# Sequential Side-Chain Swaps in a Nanobody Against an Archaeal Methyltransferase

The target was methylated-DNA--[protein]-cysteine S-methyltransferase from *Methanocella* sp. CWC-04, possibly a single domain of it, and the binder was a nanobody. Residues are numbered sequentially along each chain shown.

Target sequence: MVLELEGDVIKKLSFQSEKPNIRRTSSEVVKDLEEYFDTGKIDMSKYRTDLSGLTEFEKRVLKATSDIPPGKTMAYSEVAKAAGNPGAARAVGNVLAKNPFPVIIPCHRVVAKNSIGGFTGDINVKIALLKLEGAIKQ

Starting binder, the first reference: QVQLQESGGGLVQAGGSLRLSCAASGTSYKILYAGWYRQAPGKERELVAGILRNGYTDYADSVKSRFTISRDNAKNTVYLQMNSLKPEDTAVYYCAALTVDYIHGPYWGQGTQVTVSS

Folding the sequences together gives this model.
């Protein structure tokens, strides 16, 4: 799945919790993504994503992942526990491999105990993002 | 749809130089991350060099000090300057790039052949 940019650029980042801030446009999301790739300091979890069609477990995994701040990491087993299913680390990996909004939902911050672990997309992108955030050294 | 066009490959003698280019088209967005990868016959594709939007670079140990990745944001183009080429550098070189409109990426180019003769 790609981030859909049509007409007004991002129609699938509509938020459900509170009335969307009408000043949050597609250009705001693009600007924040570009700033993130410049600094590694923009927390993209402020944007909500359309997770319709996912199971409750899948949504809990992505929510727990969204709570990991830039520069920090969690193990797959820690995400599984935060998602309410301790011992489901492999299932967490499967959910994150299918993350529909990479970077915005920061699956690159979930690592194995002794390795970078798996990734959505190219592992070298994951390593670059972790270095950018200062989560691993350059 | 984003398209990546590699150019600059060819045949060169050992010790020679080549400059690869990768131009992104079909998008109004700038490259966020780009990488040059290579694949020799019978081997897995490997990262050679990567560059972030802010200019941070990373290199494979085998090419450090010989290769330089760079970017021209005005042209939405990424370059690989390859100096002191060795026969071991012979491979198909692929450009990969990530843009805002394909964050799942990266996009991949078709590849350009580099052949270093002894």
């Amino acid at each position: 799945m790609v981030l859909e940019l049509e007409g007004d650029v991002i129609k699938k980042l509509s938020f459900q919790s509170e009335k969307p801030n009408i000043r949050r446009t597609s250009s705001e999301v693009v600007k924040d993504l570009e700033e993130y790739f410049d600094t590694g300091k923009i927390d993209m979890s402020k944007y909500r994503t359309d997770l319709s069609g996912l199971t409750e477990f899948e949504k809990r995994v992505l929510k727990a992942t969204s709570d990991i701040p830039p520069g920090k990491t969690m193990a797959y087993s820690e995400v599984a526990k935060a998602a309410g299913n301790p011992g489901a680390a492999r299932a967490v990996g499967n959910v994150l491999a299918k993350n529909p909004f990479p970077v915005i939902i920061p699956c690159h911050r979930v690592v194995a105990k002794n390795s970078i672990g798996g990734f959505t997309g190219d592992i070298n992108v994951k390593i670059a993002l972790l270095k950018l955030e200062g989560a691993i050294k350059q | 749809q984003v398209q990546l066009q590699e150019s600059g490959g060819g045949l060169v003698q050992a010790g020679g130089s080549l400059r690869l280019s990768c131009a992104a088209s079909g998008t109004s967005y700038k490259i966020l991350y780009a990488g040059w990868y290579r694949q020799a016959p019978g081997k897995e594709r490997e990262l050679v060099a990567g560059i972030l939007r802010n200019g941070y670079t990373d290199y494979a140990d085998s090419v450090k000090s010989r290769f330089t990745i760079s970017r021209d944001n005005a042209k939405n183009t990424v370059y690989l300057q390859m100096n002191s080429l060795k026969p071991e550098d012979t491979a198909v070189y692929y450009c990969a790039a990530l843009t805002v409109d394909y964050i799942h990426g990266p996009y991949w180019g078709q590849g350009t052949q580099v052949t270093v003769s002894s």

Every structure and binding effect described here was computed; none was measured in a laboratory.

## 1. Y56F, L98F and G105S

The first trial combined Y to F at position 56 (CDR2) with L to F at 98 and G to S at 105 (both CDR3). Modeling suggested that, upon these swaps, the binder lost much of its affinity for the target, so the reference stood. Y56 had packed on the target's Q138, and F56 hardly reached it. L98 had packed on the target's F37, whereas F98 packed on V125. Elsewhere in CDR3, I103 lost F37, H104 its hydrogen bond to the backbone of P100, and P106 its packing on D122. These wider losses may account for the drop, though no single swap can be blamed.

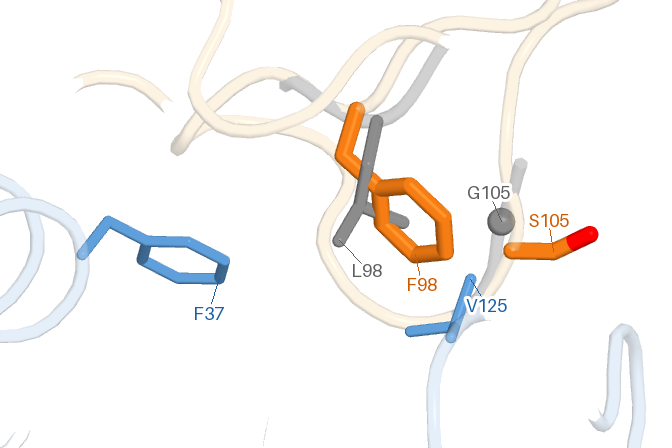
L98F and G105S near the target's F37 and V125, with the old side chains gray, the new ones orange and the target's residues blue. In every panel, a dashed line is a polar contact in that particular model; the description keeps to bonds found in a majority of the models.

## 2. Y102N

This trial made one swap in CDR3, Y to N at position 102. What happened to predicted binding was that it stayed roughly put, and the reference was kept. Neither Y102 nor N102 held a steady contact with the target, which plausibly explains the indifference. The binder's R53 gained a hydrogen bond to the backbone of the target's E34, without visible benefit.

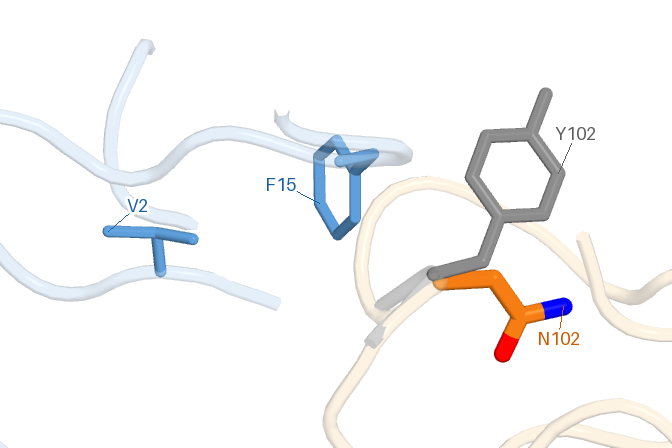
Y102N, with the target's V2 and F15.

## 3. D58L

Position 58 lies in CDR2, and the swap was D to L. I'd call it a predicted loser for binding the target, and it was not carried forward. D58 had formed a salt bridge with the target's K131; L58 packed on A128 and K131 instead. The binder's L52 gained packing on A128 and Y56 on K131, but Y37 lost N124 and P106 lost D122. Losing the charge pairing probably cost more than the new packing returned in this setting.

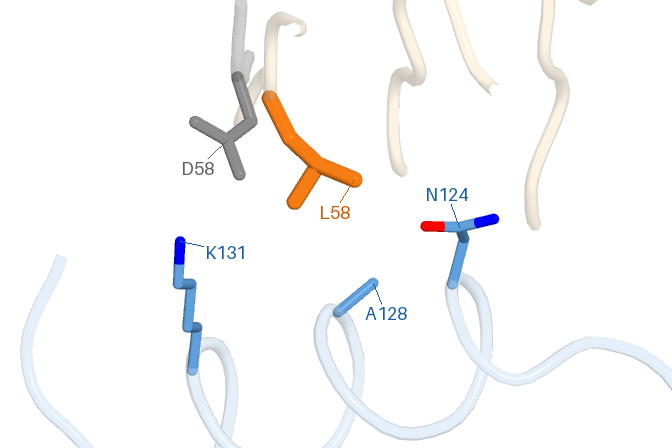
D58L, with the target's N124, A128 and K131.

## 4. D101L

Here D became L at position 101 in CDR3. Were the binder to take on this swap, the expected result would be a loss of binding, so the reference did not change. D101 had only brushed the target's V2, and L101 only brushed L3. Elsewhere, the binder's Y56 gained packing on K131 while Y37 lost N124. Contacts this slight do not clearly explain the outcome.

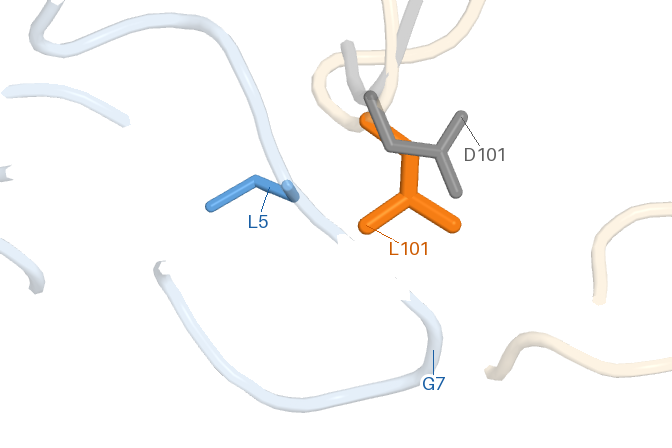
D101L, with the target's L5 and G7.

## 5. L32M, R53H and H104M

Three loops changed together: L to M at position 32 (CDR1), R to H at 53 (CDR2) and H to M at 104 (CDR3). Modeling suggested that the binder lost affinity for the target, and the reference remained in place. M32 kept the packing of L32 on the target's E34 and F37. R53 had packed on E34, F37 and D38 and formed salt bridges with both acids; H53 kept only D38, through packing and a hydrogen bond. M104 still packed on P102 but gave up M1 and the hydrogen bond to the backbone of P100. The lost charge pairing is a likely contributor, though the swaps were not separated.

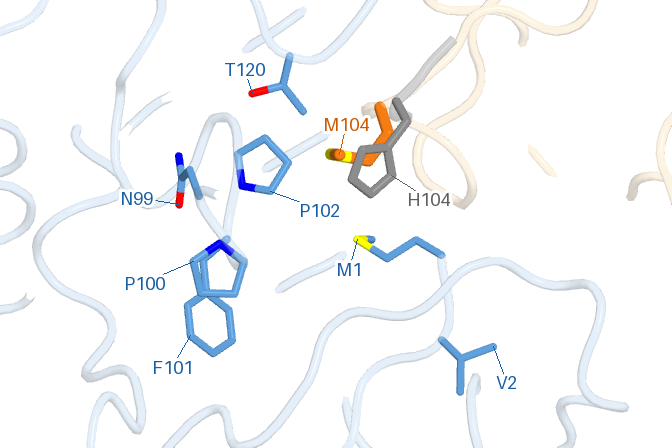
H104M, with the target's M1, V2, N99, P100, F101, P102 and T120.

## 6. I103L

The next swap was I to L at position 103, in CDR3. What happened to predicted binding was that it went up, and L103 became part of the new reference. I103 had packed on the target's F37, P102 and V103; L103 packed on L33. Both side chains are greasy and equal in size, differing only in where they branch, so the shape of the fit may matter here. The contact list alone, which grew shorter, does not explain the gain.

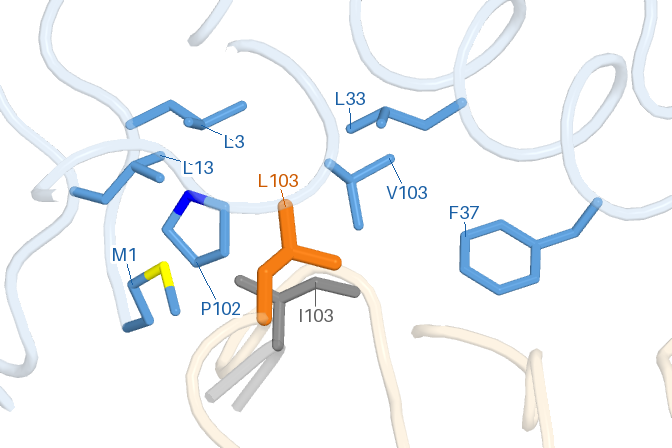
I103L, with the target's M1, L3, L13, L33, F37, P102 and V103.

## 7. Y102N

Y to N at position 102 was tried again, now beside L103. I'd call it neutral for predicted binding, and the reference kept its tyrosine. In this background Y102 packed on the target's M1, while N102 only grazed V2. The binder's L103 gained packing on V103. The M1 contact at the edge of the interface was apparently worth little.

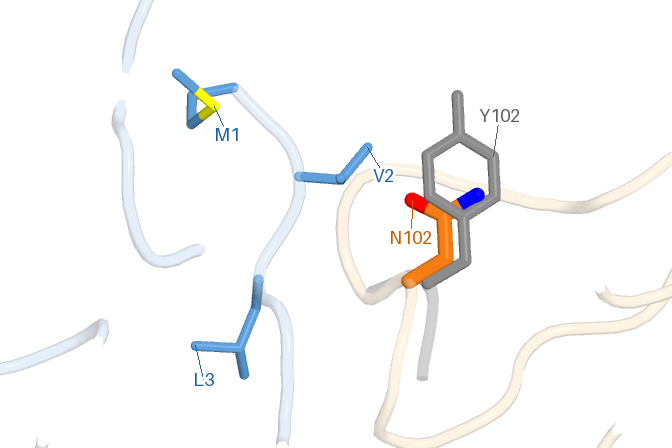
Y102N, with the target's M1, V2 and L3.

## 8. L32M, L52F and N54D

This trial joined L to M at position 32 (CDR1) with L to F at 52 and N to D at 54 (both CDR2). Were the binder to take on all three, the expected result would be a large loss of binding, and none was adopted. In the reference, L32 packed on the target's E34 and F37, L52 packed on L132, and N54 packed on D38 and hydrogen-bonded to its backbone. The variant's modelled placement was too uncertain to yield contacts. Placing D54 near the acidic D38 may have been unfavorable, but that remains a guess.

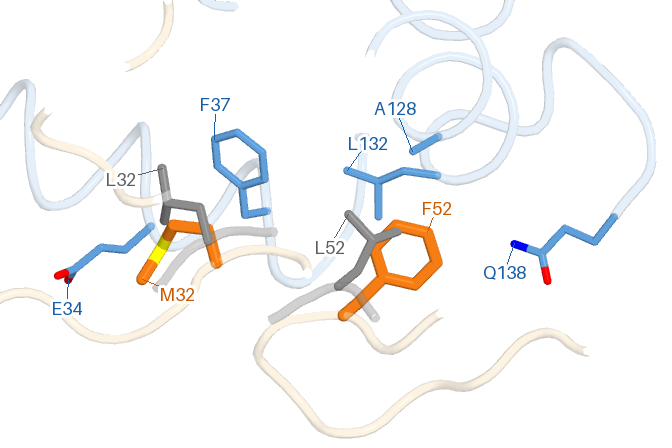
L52F and L32M, with the target's E34, F37, A128, L132 and Q138.

## 9. L103Y

Position 103 changed again, this time from L to Y. Modeling suggested that the binder lost a great deal of affinity for the target, so L103 stayed. L103 had packed on the target's L33; Y103 packed on P102 and V103 and hydrogen-bonded to the backbone of P102. The binder shifted on the target, and although Y56 gained L132, R53 lost its salt bridge with E34 and H104 its hydrogen bond to the backbone of N99. The bulkier, more polar tyrosine probably could not settle where leucine had.

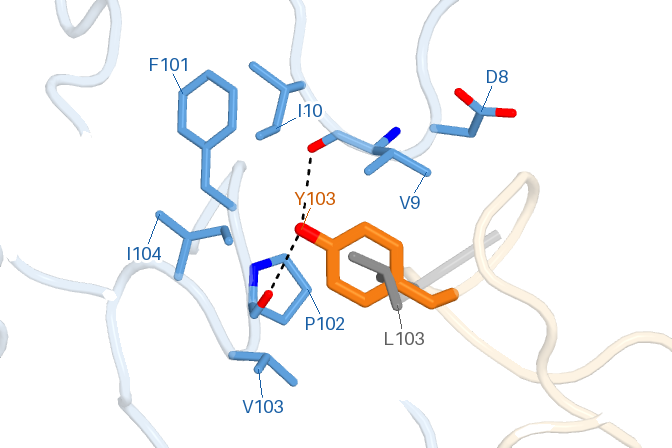
L103Y, with the target's D8, V9, I10, F101, P102, V103 and I104.

## 10. Y56T, L98R and G105V

Y to T at position 56 (CDR2) was combined with L to R at 98 and G to V at 105 (both CDR3). What happened to predicted binding was that it went down sharply, leaving the reference as it was. T56 barely met the target's Q138, on which Y56 had packed. R98 exchanged packing on F37 for packing on V125 and a salt bridge with D122. V105 lost the faint touches G105 had made to G121 and D122. The pose shifted: K30 gained E34, L103 traded L33 for F37 and V103, and R53 lost both packing and its salt bridge with E34. One new charge pair evidently did not offset the disruption.

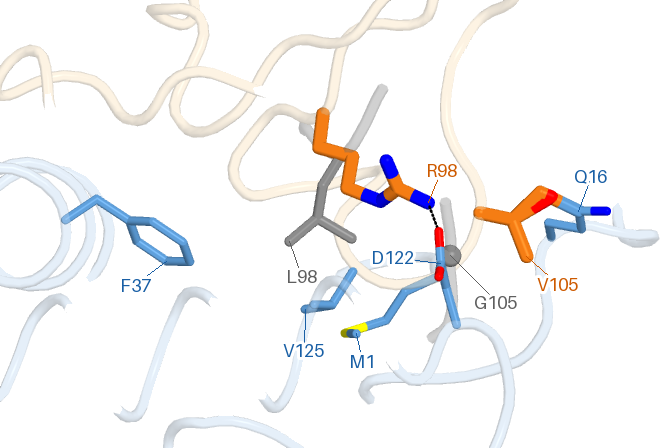
L98R and G105V, with the target's M1, Q16, F37, D122 and V125.

## 11. N54G, Y56V and D58L

Three CDR2 positions changed: N to G at 54, Y to V at 56 and D to L at 58. I'd call the set a predicted winner for binding the target, and all three joined L103 in the new reference. N54's packing on the target's D38 and hydrogen bond to its backbone gave way to a backbone-to-backbone hydrogen bond between G54 and F37. V56 left Q138 for K131 and L132. L58 gave up the salt bridge with K131 but packed on N124, I127, A128 and K131, and L52 gained L129. R53 lost its salt bridge with E34. The broader greasy surface probably helped; D58L alone had been predicted to hurt in the earlier background, so the gain belongs to the set.

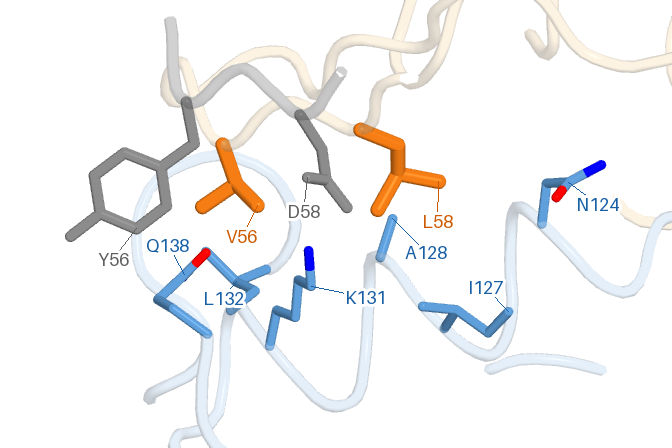
D58L and Y56V, with the target's N124, I127, A128, K131, L132 and Q138.

## 12. Y33Q, L98A and H104F

Y to Q at position 33 (CDR1) came with L to A at 98 and H to F at 104 (both CDR3). Were the binder to take on these swaps, the expected result would be a large loss of binding, and the reference was retained. There, Y33 and L98 both packed on the target's V125, while H104 packed on P100 and P102 and hydrogen-bonded to the backbone of N99. No trustworthy placement emerged for the variant, so its contacts cannot be compared. Less greasy surface facing V125 may have contributed.

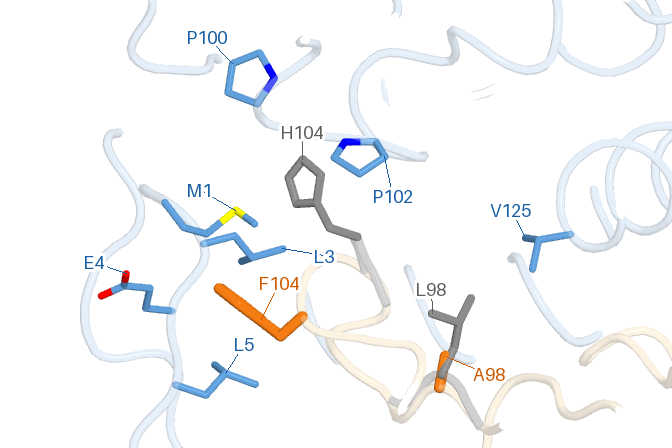
H104F and L98A laid onto the earlier design's pose, with the target's M1, L3, E4, L5, P100, P102 and V125.

## 13. Y33L, R53E and D101K

This trial paired Y to L at position 33 (CDR1) with R to E at 53 (CDR2) and D to K at 101 (CDR3). Modeling suggested that the binder lost much of its affinity for the target, so nothing was carried forward. L33 kept the packing on V125, and position 101 had no steady contact before or after. R53 had packed on the target's E34, F37 and D38 and paired with D38; E53 barely touched them. The pose shifted, costing L52 its packing on F37 and L129, and L58 its packing on K131. A negative charge facing two acids is the likeliest culprit, though not an isolated one.

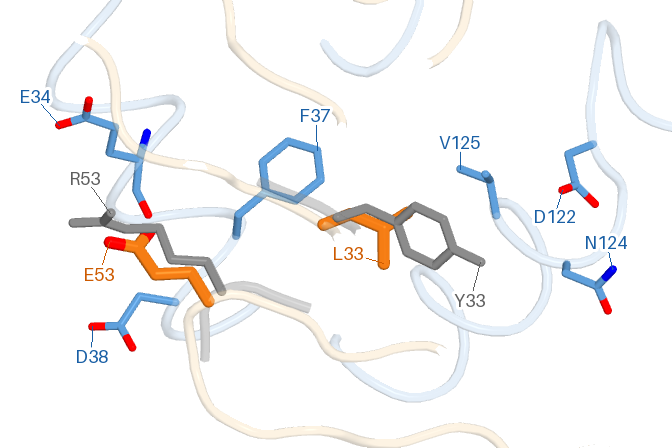
R53E and Y33L, with the target's E34, F37, D38, D122, N124 and V125.

## 14. Y102N

Y to N at position 102 in CDR3 was tested against the revised CDR2. What happened to predicted binding was that it stayed about where it was, and the reference kept Y102. Neither side chain made a steady contact with the target, which fits the flat result.

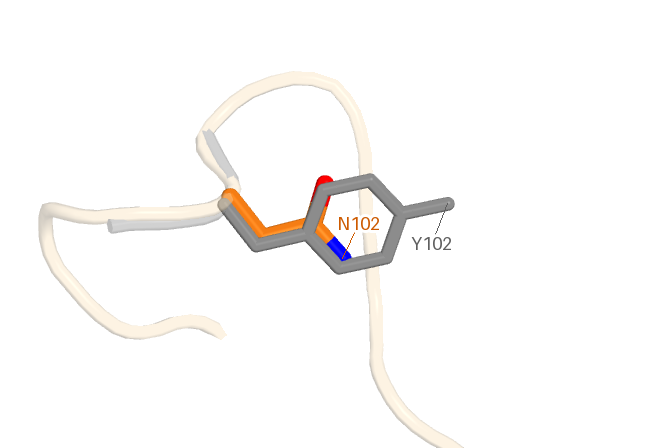
Y102N, with no target residue close enough to be drawn.

## 15. D101E, L103Q and G105E

All three swaps fell in CDR3: D to E at position 101, L to Q at 103 and G to E at 105. I'd call the combination a predicted loser for binding the target, and the reference held. E101 gained packing on the target's M1, but Q103 lost L103's packing on L33, and E105 still only brushed G121. K30 gained a salt bridge with E34 and Y102 packed on P102, while R53 lost E34 and H104 lost P100. Replacing a greasy side chain with a polar one at 103 may have been the main cost.

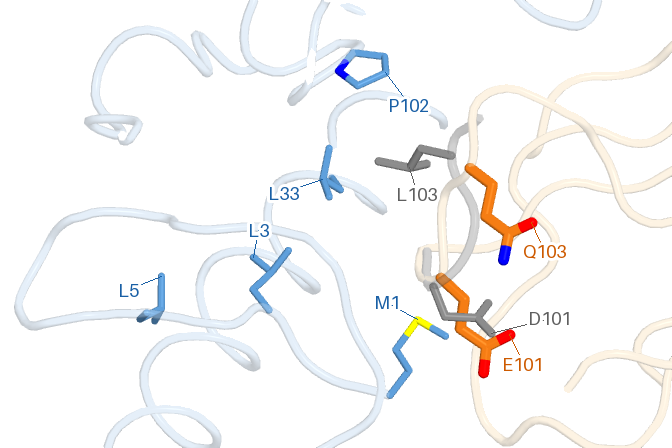
L103Q and D101E, with the target's M1, L3, L5, L33 and P102.

## 16. L98M

The single swap here was L to M at position 98, in CDR3. Were the binder to take it on, the expected result would be essentially no change in binding, and L98 was kept. L98 packed on the target's V125; M98 packed on both V125 and F37. Methionine is also greasy and of similar size, which probably explains why it was tolerated.

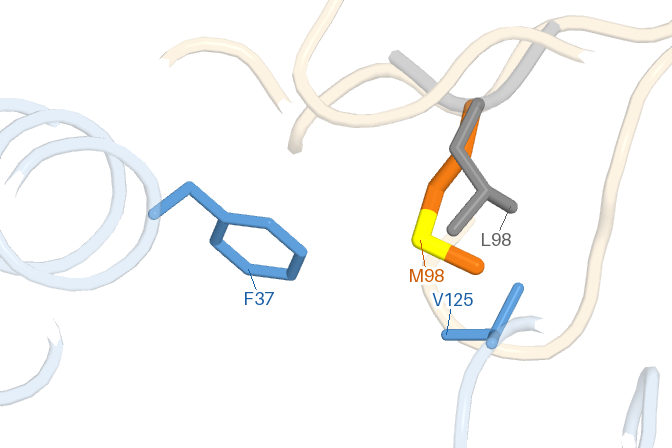
L98M, with the target's F37 and V125.

## 17. L52G, R53M and G54R

Three neighbors in CDR2 changed: L to G at position 52, R to M at 53 and G to R at 54. Modeling suggested that the binder lost much of its affinity for the target, and the reference was unchanged. L52 had packed on the target's F37, A128, L129 and L132; G52 held no steady contact. M53 kept F37 and D38 but not E34 or the salt bridge with D38. R54 formed its own salt bridge with D38, replacing G54's backbone hydrogen bond with F37, and the pose shifted. Glycine has no side chain to fill the greasy site, a probable but unisolated cause.

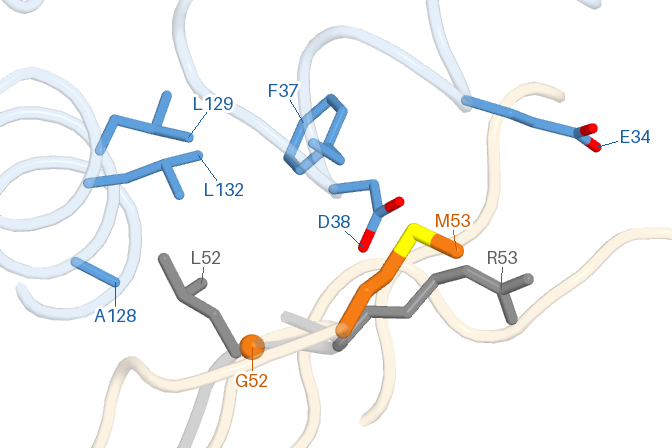
R53M and L52G, with the target's E34, F37, D38, A128, L129 and L132.

## The final design

The overall best was the reference set in trial 11: the starting binder with N54G, Y56V, D58L and I103L. It was predicted to bind far better than the start.

Final binder: QVQLQESGGGLVQAGGSLRLSCAASGTSYKILYAGWYRQAPGKERELVAGILRGGVTLYADSVKSRFTISRDNAKNTVYLQMNSLKPEDTAVYYCAALTVDYLHGPYWGQGTQVTVSS

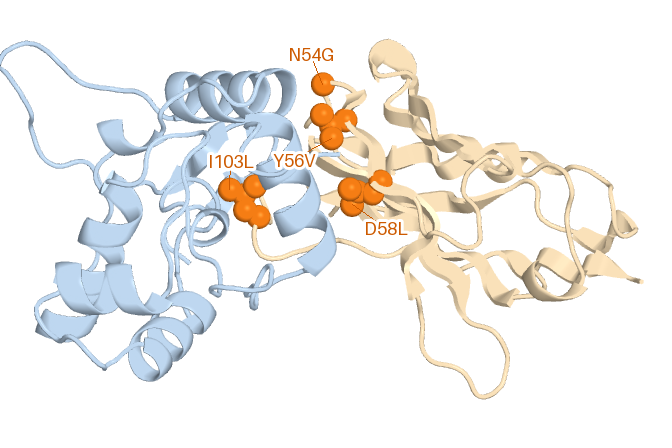
The whole final complex, with the target pale blue, the binder pale orange and the side chains that differ from the start shown as orange spheres.

## What this target wants from a binder

The predictions favor a greasy CDR2 surface against the target's helix around I127, A128, L129, K131 and L132. Leucine at 52, valine at 56 and leucine at 58 supplied it, with glycine at 54. The last three succeeded only as a set; D58L alone, in the earlier background, was predicted to hurt.

Beside that surface, the acidic E34 and D38 suit a positive charge at position 53. Histidine, glutamate and methionine there all appeared in losing combinations, with glutamate the least suited by charge.

In CDR3, position 103 favored leucine over isoleucine, and tyrosine was strongly disfavored; glutamine lost in company. Position 98 accepted leucine or methionine, whereas phenylalanine, arginine and alanine appeared only in heavily losing sets. Keeping Y33, H104 and G105 is the cautious choice, since every set that altered them lost, though none was tested alone. D101 is also best kept: leucine there hurt by itself, for reasons the contacts leave unclear. Position 102 is free to vary between tyrosine and asparagine.

What to avoid, on these predictions, is bulk or polarity at 103, negative charge at 53, and the loss of greasy side chains facing the helix.